Student: My target is the pyridoxamine 5'-phosphate oxidase N-terminal domain-containing protein from Paraoerskovia marina, and my binder is a nanobody.
Target sequence: MTSQNTDLRDESFLALTTFRRSGEGVATPVWAARDPQVDGALVVVTDLHSGKVKRLRNNPTITLQPCDARGNVRGETVTGTAVVLDGTTPADEATRKAAHAALRKKYGWQARALDLASKFRRKQERTYLRLTLDDGQDATA
Starting nanobody: QVQLQESGGGLVQAGGSLRLSCAASGSIVSRSMSTWYRQAPGKQREWVATMTRRGYTYYASSVEGRFTLSRDNAKNTVYLQMNSLKPEDTAVYYCNLISGSSDYWGQGTQVTVSS

Predicted starting complex, target first:
Amino acid sequence: MTSQNTDLRDESFLALTTFRRSGEGVATPVWAARDPQVDGALVVVTDLHSGKVKRLRNNPTITLQPCDARGNVRGETVTGTAVVLDGTTPADEATRKAAHAALRKKYGWQARALDLASKFRRKQERTYLRLTLDDGQDATA
Amino acid sequence: QVQLQESGGGLVQAGGSLRLSCAASGSIVSRSMSTWYRQAPGKQREWVATMTRRGYTYYASSVEGRFTLSRDNAKNTVYLQMNSLKPEDTAVYYCNLISGSSDYWGQGTQVTVSS
């Protein structure tokens, strides 16, 4: 296996698998955009109180696969980790703002619709995930 | 067919140390995400620690500071160094490697920590 024809980072939907304490995977389709601050990383928007955030606080490891909007996967699994970007410093706020902008740039009208729906639920808190992927093939380079 | 074999388990007194090994029959460790799980009798399996393909390590809060992951890519082996062992660490420890679409599991090694 010497090459990939499609970069995972350019897919419209990814199936993001997070893991329960038992090791059982829970897959959900997500939007993901290239991280403007960390080369090769992806950013994802999610609900701060979601199951995936809870699982990631215990076990930060993930897998990703390309999928359709319904979550039907295709292609190979890429492993990685995710960090919940929920810090409270001004630098942390700037990081979330950059992630938000990257998602809006990639998804356009769909991202604006997501923002509007979030405002209608006054107590909903958005957060972002930074995904680091293990697709470089070389742990030393 | 790649096979994983855990070893290094045994009986140890509380406060003691053990090093578990997970040896793969093929050259896959350097390109895998490596995870240890454990299962005590009558309990659900639980995540212990993960090493990413790039070598970053993450630990369950119950073991952080006491357990250390490492690997030797030339020997195709992942290690779990377990220090300051407690009776609640008693379990069968399982090694898991994920590489591409493949998900490999070992048969487990028993760790028993006496008080």
């Amino acid at each position: 296996m010497t090459s990939q024809n499609t970069d995972l980072r350019d897919e419209s939907f990814l199936a993001l698998t997070t893991f329960r304490r038992s090791g059982e995977g829970v897959a959900t389709p997500v939007w993901a955009a290239r991280d403007p601050q960390v080369d090769g990383a992806l950013v994802v928007v999610t609900d701060l109180h979601s199951g995936k955030v809870k699982r990631l606080r215990n076990n930060p490891t993930i897998t990703l696969q390309p999928c359709d909007a319904r979550g039907n996967v295709r292609g190979e699994t890429v492993t990685g980790t995710a960090v919940v970007l929920d810090g409270t410093t001004p630098a942390d706020e700037a990081t979330r703002k950059a992630a938000h902008a990257a998602l809006r740039k990639k998804y356009g009208w769909q991202a604006r619709a997501l923002d509007l729906a979030s405002k209608f639920r006054r107590k909903q808190e958005r957060t972002y995930l930074r995904l680091t992927l293990d697709d470089g093939q070389d742990a030393t380079a | 067919q790649v096979q994983l074999q855990e070893s290094g388990g045994g009986l140890v007194q509380a406060g003691g140390s053990l090093r578990l090994s997970c040896a793969a029959s093929g050259s896959i460790v350097s390109r895998s995400m490596s995870t240890w799980y454990r299962q005590a009798p009558g309990k659900q399996r639980e995540w212990v620690a993960t090493m990413t393909r790039r070598g970053y390590t993450y630990y369950a809060s119950s073991v952080e500071g006491r357990f250390t992951l490492s690997r030797d890519n030339a020997k195709n082996t992942v290690y779990l160094q377990m220090n300051s062992l407690k009776p609640e660490d008693t379990a069968v420890y399982y090694c898991n490697l994920i590489s591409g679409s493949s998900d490999y599991w070992g048969q487990g090694t028993q760790v028993t920590v006496s008080s």
How does this starting design sit on the target?

Tutor: In the model, it lies across exposed strands and loops of the target. From CDR2, binder Thr50 touches target Thr61, Tyr58 rests on Pro60 and Thr81, and Arg53 hydrogen-bonds with the backbone of Asp134. Met33 in CDR1 sits against Thr61 and Thr79, and Ile98 in CDR3 also meets Thr79. Framework residues join in: Arg45 hydrogen-bonds to the backbone of Ser22, Tyr37 covers Ser22 and Gly23, and Trp47 lies by Asn58 and Asn59. Each effect I describe comes from an interface score given by a structure prediction model; like the poses, it is computed, not measured. Residues are numbered straight along each chain, not by an antibody scheme. The starting design is our first template.

Student: Can I order T52W without worrying about losing binding? Position 52 is in CDR2.

Tutor: No, binding likely drops, so the template stays as it is. Thr52 only grazes target Thr81 and Asp134. With Trp there, the model settles on no reliable placement for the side chain, so there are no new contacts to interpret. Perhaps so large a side chain is hard to fit into this version of the interface.

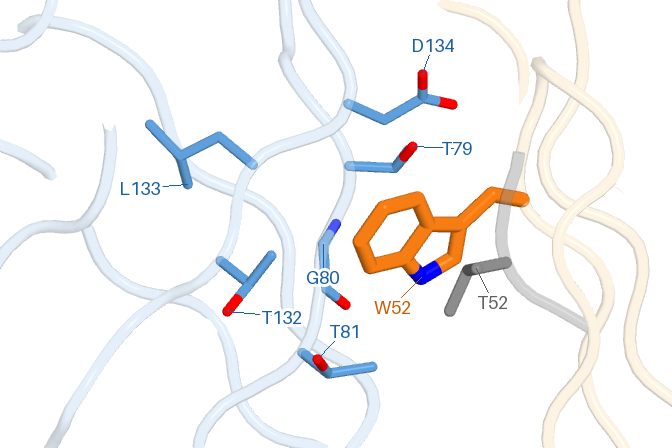
Close-up of T52W, old side chain gray and new one orange, with target Thr79, Gly80, Thr81, Thr132, Leu133 and Asp134 in blue. Dashes in these pictures mark polar contacts in a single prediction; some don't hold up in repeat predictions, and the text doesn't count them.

Student: I'm planning to introduce T50H/Y58H/G100T, two swaps in CDR2 and one in CDR3. What happens to binding?

Tutor: Binding is predicted to increase, and this triple mutant becomes the template. His50 now reaches Pro60, Thr61 and Thr81, hydrogen-bonding to both threonines, where Thr50 met only Thr61. His58 keeps Thr81 but gives up Pro60, and Thr100 merely brushes Thr77. The whole pose shifts too, and Thr52 gains a hydrogen bond to Asp134. A likely reason is that His is larger than Thr and still polar, which suits a threonine-rich strand surface. The three swaps arrive together, though, so none can claim the gain.

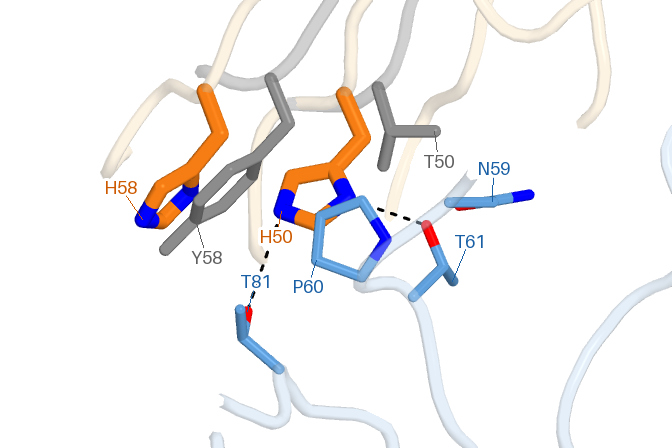
Close-up of T50H/Y58H with target Asn59, Pro60, Thr61 and Thr81.

Student: Tell me whether S30D/H50D/I98H leaves the binder binding the target better or worse than the template. That is one swap in each CDR.

Tutor: Much worse, by prediction, so the template is unchanged. Ser30 has no lasting contact to lose, but His50 has its hydrogen bonds to Thr61 and Thr81, and Ile98 now rests on target Phe19. None of the three new side chains gets a trustworthy placement. One plausible factor is that His98 puts a polar ring where a greasy side chain met Phe19, but the mutant can't show which swap does the harm.

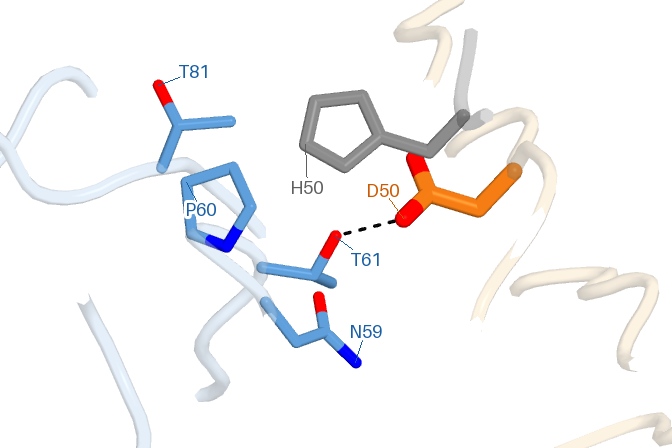
Close-up of H50D with target Asn59, Pro60, Thr61 and Thr81.

Student: Can I order S30N without worrying about losing binding? It changes CDR1 alone.

Tutor: Yes, binding should improve, and Asn30 joins the template. The contacts don't say why: neither Ser30 nor Asn30 holds on to any target residue. As a single swap it earns the predicted gain, but the cause stays open.

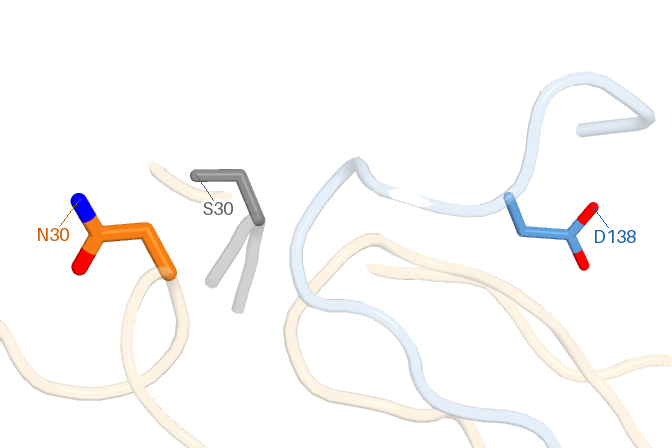
Close-up of S30N with target Asp138.

Student: I'm planning to introduce R54L in CDR2. What happens to binding?

Tutor: Binding is expected to stay put, and the template keeps Arg54. That Arg lies along Asp134 and Gly136, and its backbone hydrogen-bonds to Asp134. Leu54 just skims Asp134, Gly136, Gln137 and Ala139. Meanwhile Met33 picks up Gly80, His50 picks up Pro60, and Arg53 settles on Asp134. Those gains may offset what is lost with the charged side chain.

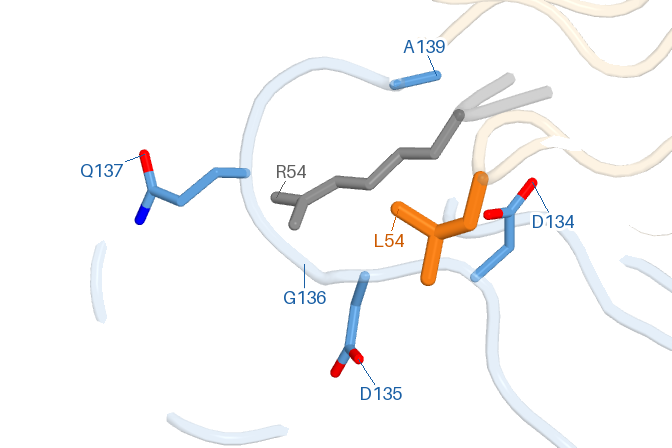
Close-up of R54L with target Asp134, Asp135, Gly136, Gln137 and Ala139.

Student: Tell me whether T100L, in CDR3, leaves the binder binding the target better or worse than the template.

Tutor: Far worse, according to the prediction, so Thr100 stays. It has only a light touch on target Glu76 and Thr77, and Leu100 loses even that. Leu is greasy and can't hydrogen-bond through its side chain, which probably suits this polar pair poorly. Still, the predicted fall is larger than such a faint contact would suggest.

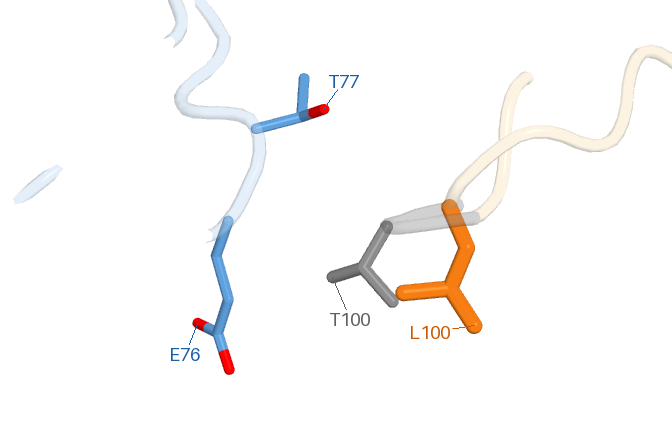
Close-up of T100L with target Glu76 and Thr77.

Student: Can I order Y56A without worrying about losing binding? Tyr56 is in CDR2.

Tutor: No, binding likely drops, and the template keeps Tyr56. Its ring rests on Asp134, while Ala56 makes no lasting contact, presumably because it is too small to reach. Hydrogen bonds disappear elsewhere as well: Gln44 to Arg21, Trp47 to Thr61 and Thr52 to Asp134. His50 gaining Pro60 and Arg53 gaining the backbone of Asp134 don't appear to make up for it.

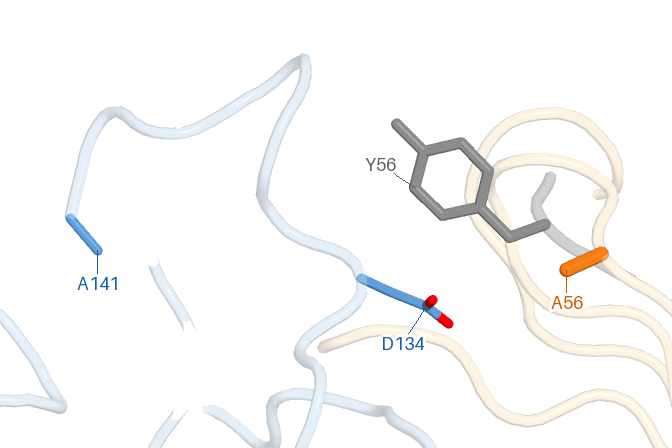
Close-up of Y56A with target Asp134 and Ala141.

Student: I'm planning to introduce T52F. What happens to binding?

Tutor: Binding is predicted to decrease sharply, so Thr52 remains in the template. In this pose Thr52 hydrogen-bonds to Asp134. Phe52 spreads over Gly80, Thr81 and Asp134 but loses that bond, and the hydrogen bonds from Trp47 to Thr61 and from His50 to Thr81 go too. The likely problem is that Phe adds surface but has no polar group to satisfy its polar neighbours.

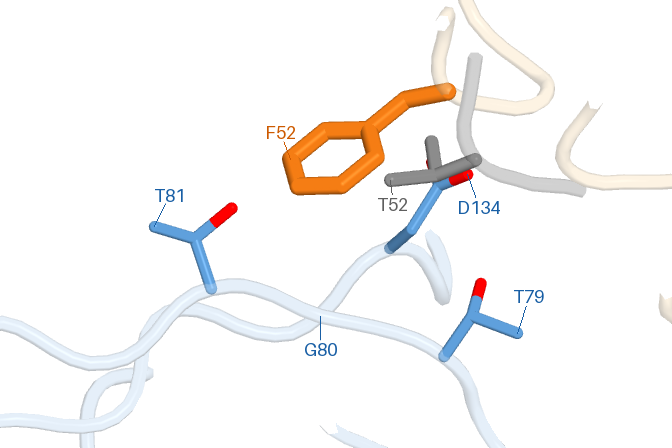
Close-up of T52F with target Thr79, Gly80, Thr81 and Asp134.

Student: Tell me whether T100I leaves the binder binding the target better or worse than the template.

Tutor: Worse, by prediction, and Thr100 stays again. This one is a puzzle, because Ile100 seems to make more contact than Thr100: it rests on Glu76, and its backbone hydrogen-bonds to Thr77. The listed contacts therefore don't explain the drop. It is a reminder that more contact need not mean a better predicted interface.

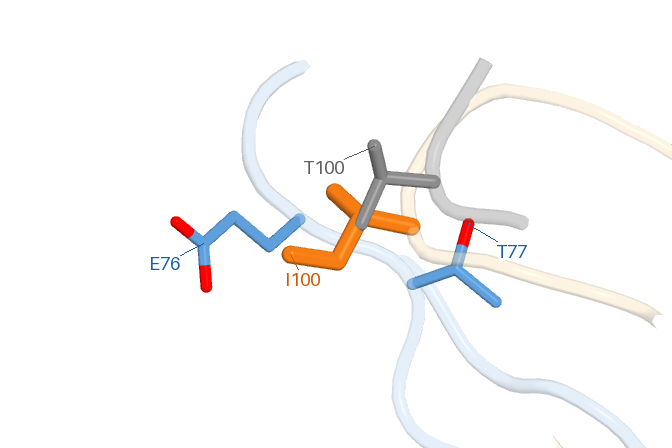
Close-up of T100I with target Glu76 and Thr77.

Student: Can I order M33T/H50T/Y56R without worrying about losing binding? That is one swap in CDR1 and two in CDR2.

Tutor: No, binding likely drops, so the template carries on unchanged. Arg56 forms a salt bridge with Asp134, as opposite charges should. Thr33 gains a hydrogen bond to Thr79 but leaves Thr61, and Thr50 keeps Thr61 but loses Thr81. Trp47 also loses its hydrogen bond to Thr61. The shorter side chains at 33 and 50 may cost more than the salt bridge returns, though the mutant doesn't separate the three swaps.

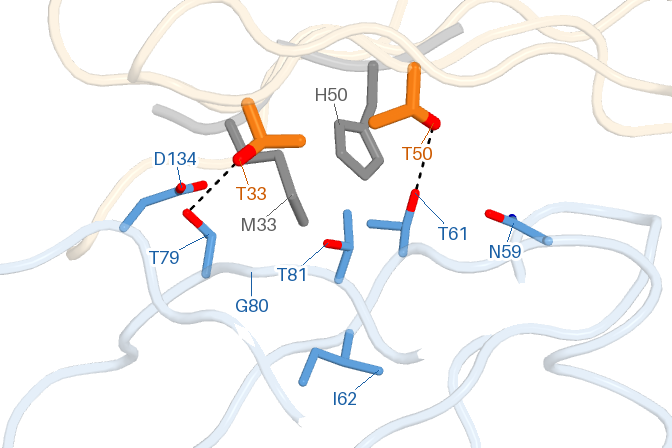
Close-up of M33T/H50T with target Asn59, Thr61, Ile62, Thr79, Gly80, Thr81 and Asp134.

Student: I'm planning to introduce R53V in CDR2. What happens to binding?

Tutor: Binding is expected to stay about where it is, and the template keeps Arg53. The Arg side chain hydrogen-bonds to the backbone of Thr77, while its own backbone bonds to Thr79 and Asp134. Val53 keeps the backbone bond to Asp134 and rests against that residue. That may be why losing the charge costs so little here, even though Arg54 loosens its hold on Asp134.

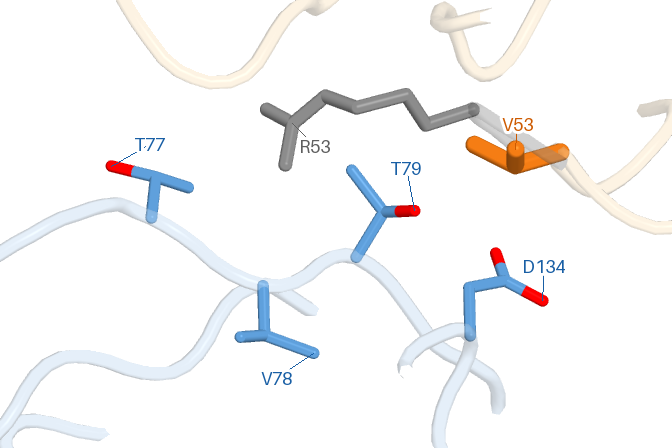
Close-up of R53V with target Thr77, Val78, Thr79 and Asp134.

Student: Tell me whether Y56F leaves the binder binding the target better or worse than the template.

Tutor: Neither; binding looks about equal by prediction, and Tyr56 stays. Phe56 slips off Asp134 and only grazes Asp138. Phe is Tyr without the hydroxyl, so that group is apparently dispensable. Set beside the predicted loss with Ala56, this hints that an aromatic ring is what matters.

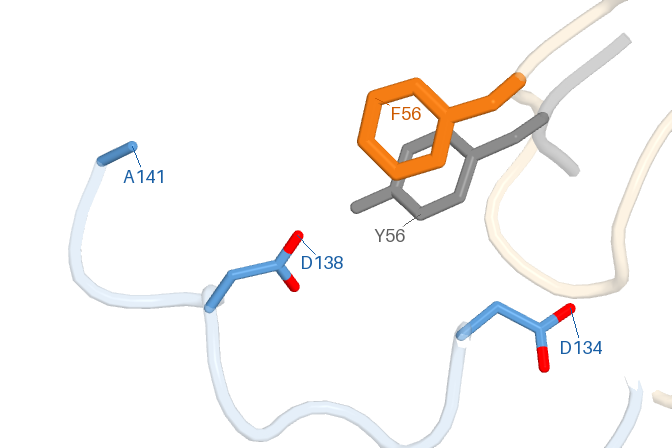
Close-up of Y56F with target Asp134, Asp138 and Ala141.

Student: Can I order T52W without worrying about losing binding, now that the template has His50, His58, Thr100 and Asn30?

Tutor: Yes, binding should improve, and by a large margin; Trp52 enters the template. Thr52 meets only Asp134. Trp52 covers Gly80, Thr81, Thr132, Leu133 and Asp134, and hydrogen-bonds to Thr81. Met33 also gains Gly80 and His50 gains Pro60. Trp probably works because it pairs a broad aromatic surface with a polar group, which Phe lacks. The same swap is predicted to hurt the starting design, so its value depends on the surrounding interface.

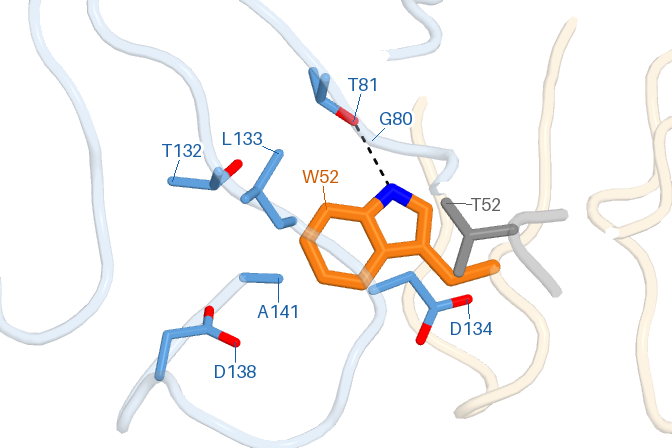
Close-up of T52W in the later template with target Gly80, Thr81, Thr132, Leu133, Asp134, Asp138 and Ala141.

Student: I'm planning to introduce H50T, with Trp52 in place. What happens to binding?

Tutor: Binding is predicted to decrease steeply, so His50 stays. It touches Pro60, Thr61 and Thr81, with hydrogen bonds to both threonines. Thr50 has no dependable placement in the model. Thr is smaller and probably can't span the same residues. Since this is a single swap, it ties the predicted loss to position 50.

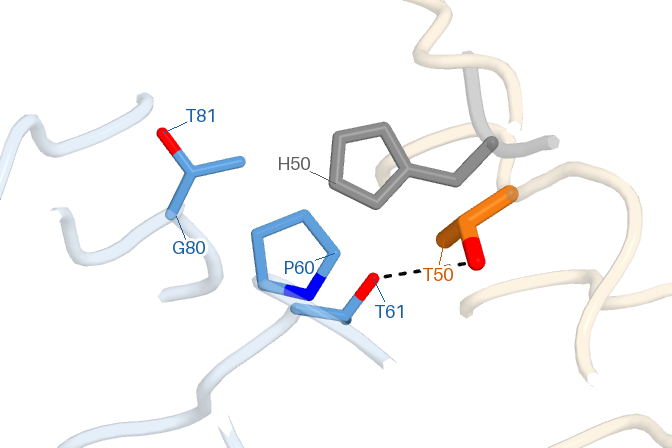
Close-up of H50T with target Pro60, Thr61, Gly80 and Thr81.

Student: Tell me whether M33F/I98V/S99D leaves the binder binding the target better or worse than the template. The first is in CDR1, the others in CDR3.

Tutor: Far worse, by prediction, and the template is kept. Phe33 still covers Thr61 and Thr79 but trades Gly80 for Asp134. Val98 loses everything Ile98 touches, namely Phe19, Thr63 and Thr79, and Asp99 loses a faint brush with Thr77. Arg45 also lets go of Ser22. Val is shorter than Ile, which may leave it out of reach, but the blame can't be divided among three swaps.

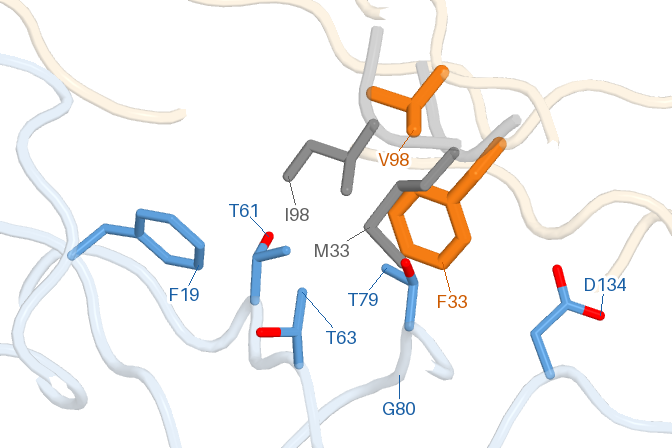
Close-up of M33F/I98V with target Phe19, Thr61, Thr63, Thr79, Gly80 and Asp134.

Student: So which design comes out on top?

Tutor: The current template: the starting design plus S30N, T50H, T52W, Y58H and G100T. It is predicted to bind far better than the start, with a confidently modelled interface, though whether it really binds is unknown.
Final nanobody: QVQLQESGGGLVQAGGSLRLSCAASGSIVNRSMSTWYRQAPGKQREWVAHMWRRGYTHYASSVEGRFTLSRDNAKNTVYLQMNSLKPEDTAVYYCNLISTSSDYWGQGTQVTVSS

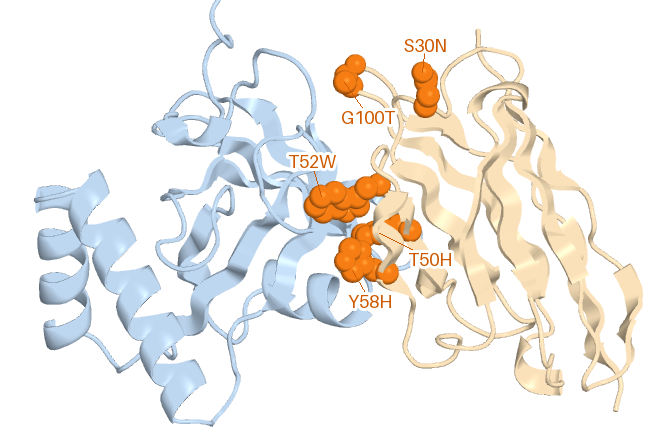
The whole final complex, target pale blue and binder pale orange, with the side chains that differ from the start as orange spheres.

Student: What does this target want from a binder, then?

Tutor: The predictions favor a CDR2 built around positions 50 and 52. Position 50 wants a side chain that reaches Thr61 and Thr81 and hydrogen-bonds to both; His does, and Thr falls short. Position 52 wants a broad aromatic with a polar group, as in Trp, but only once the surroundings suit it. Phe is a poor substitute.

Around that core, keep an aromatic at 56 and avoid Ala. Keep Thr at 100, where Leu and Ile both lose out. Arg53 and Arg54 face the acidic stretch around Asp134 and Asp138, and in the final model both form salt bridges there. Yet Val53 and Leu54 each held steady before Trp52 arrived, so those charges look helpful rather than proven essential.

Met33 and Ile98 fill the greasier contacts, Ile98 against Phe19. Every mutant that changes them is predicted to do worse, but always alongside other swaps, so leaving them alone is caution, not proof. Asn30 helps for reasons the contacts don't reveal. Above all, retest a failed swap when its neighbours change: Trp52 goes from a predicted loss to the largest predicted gain.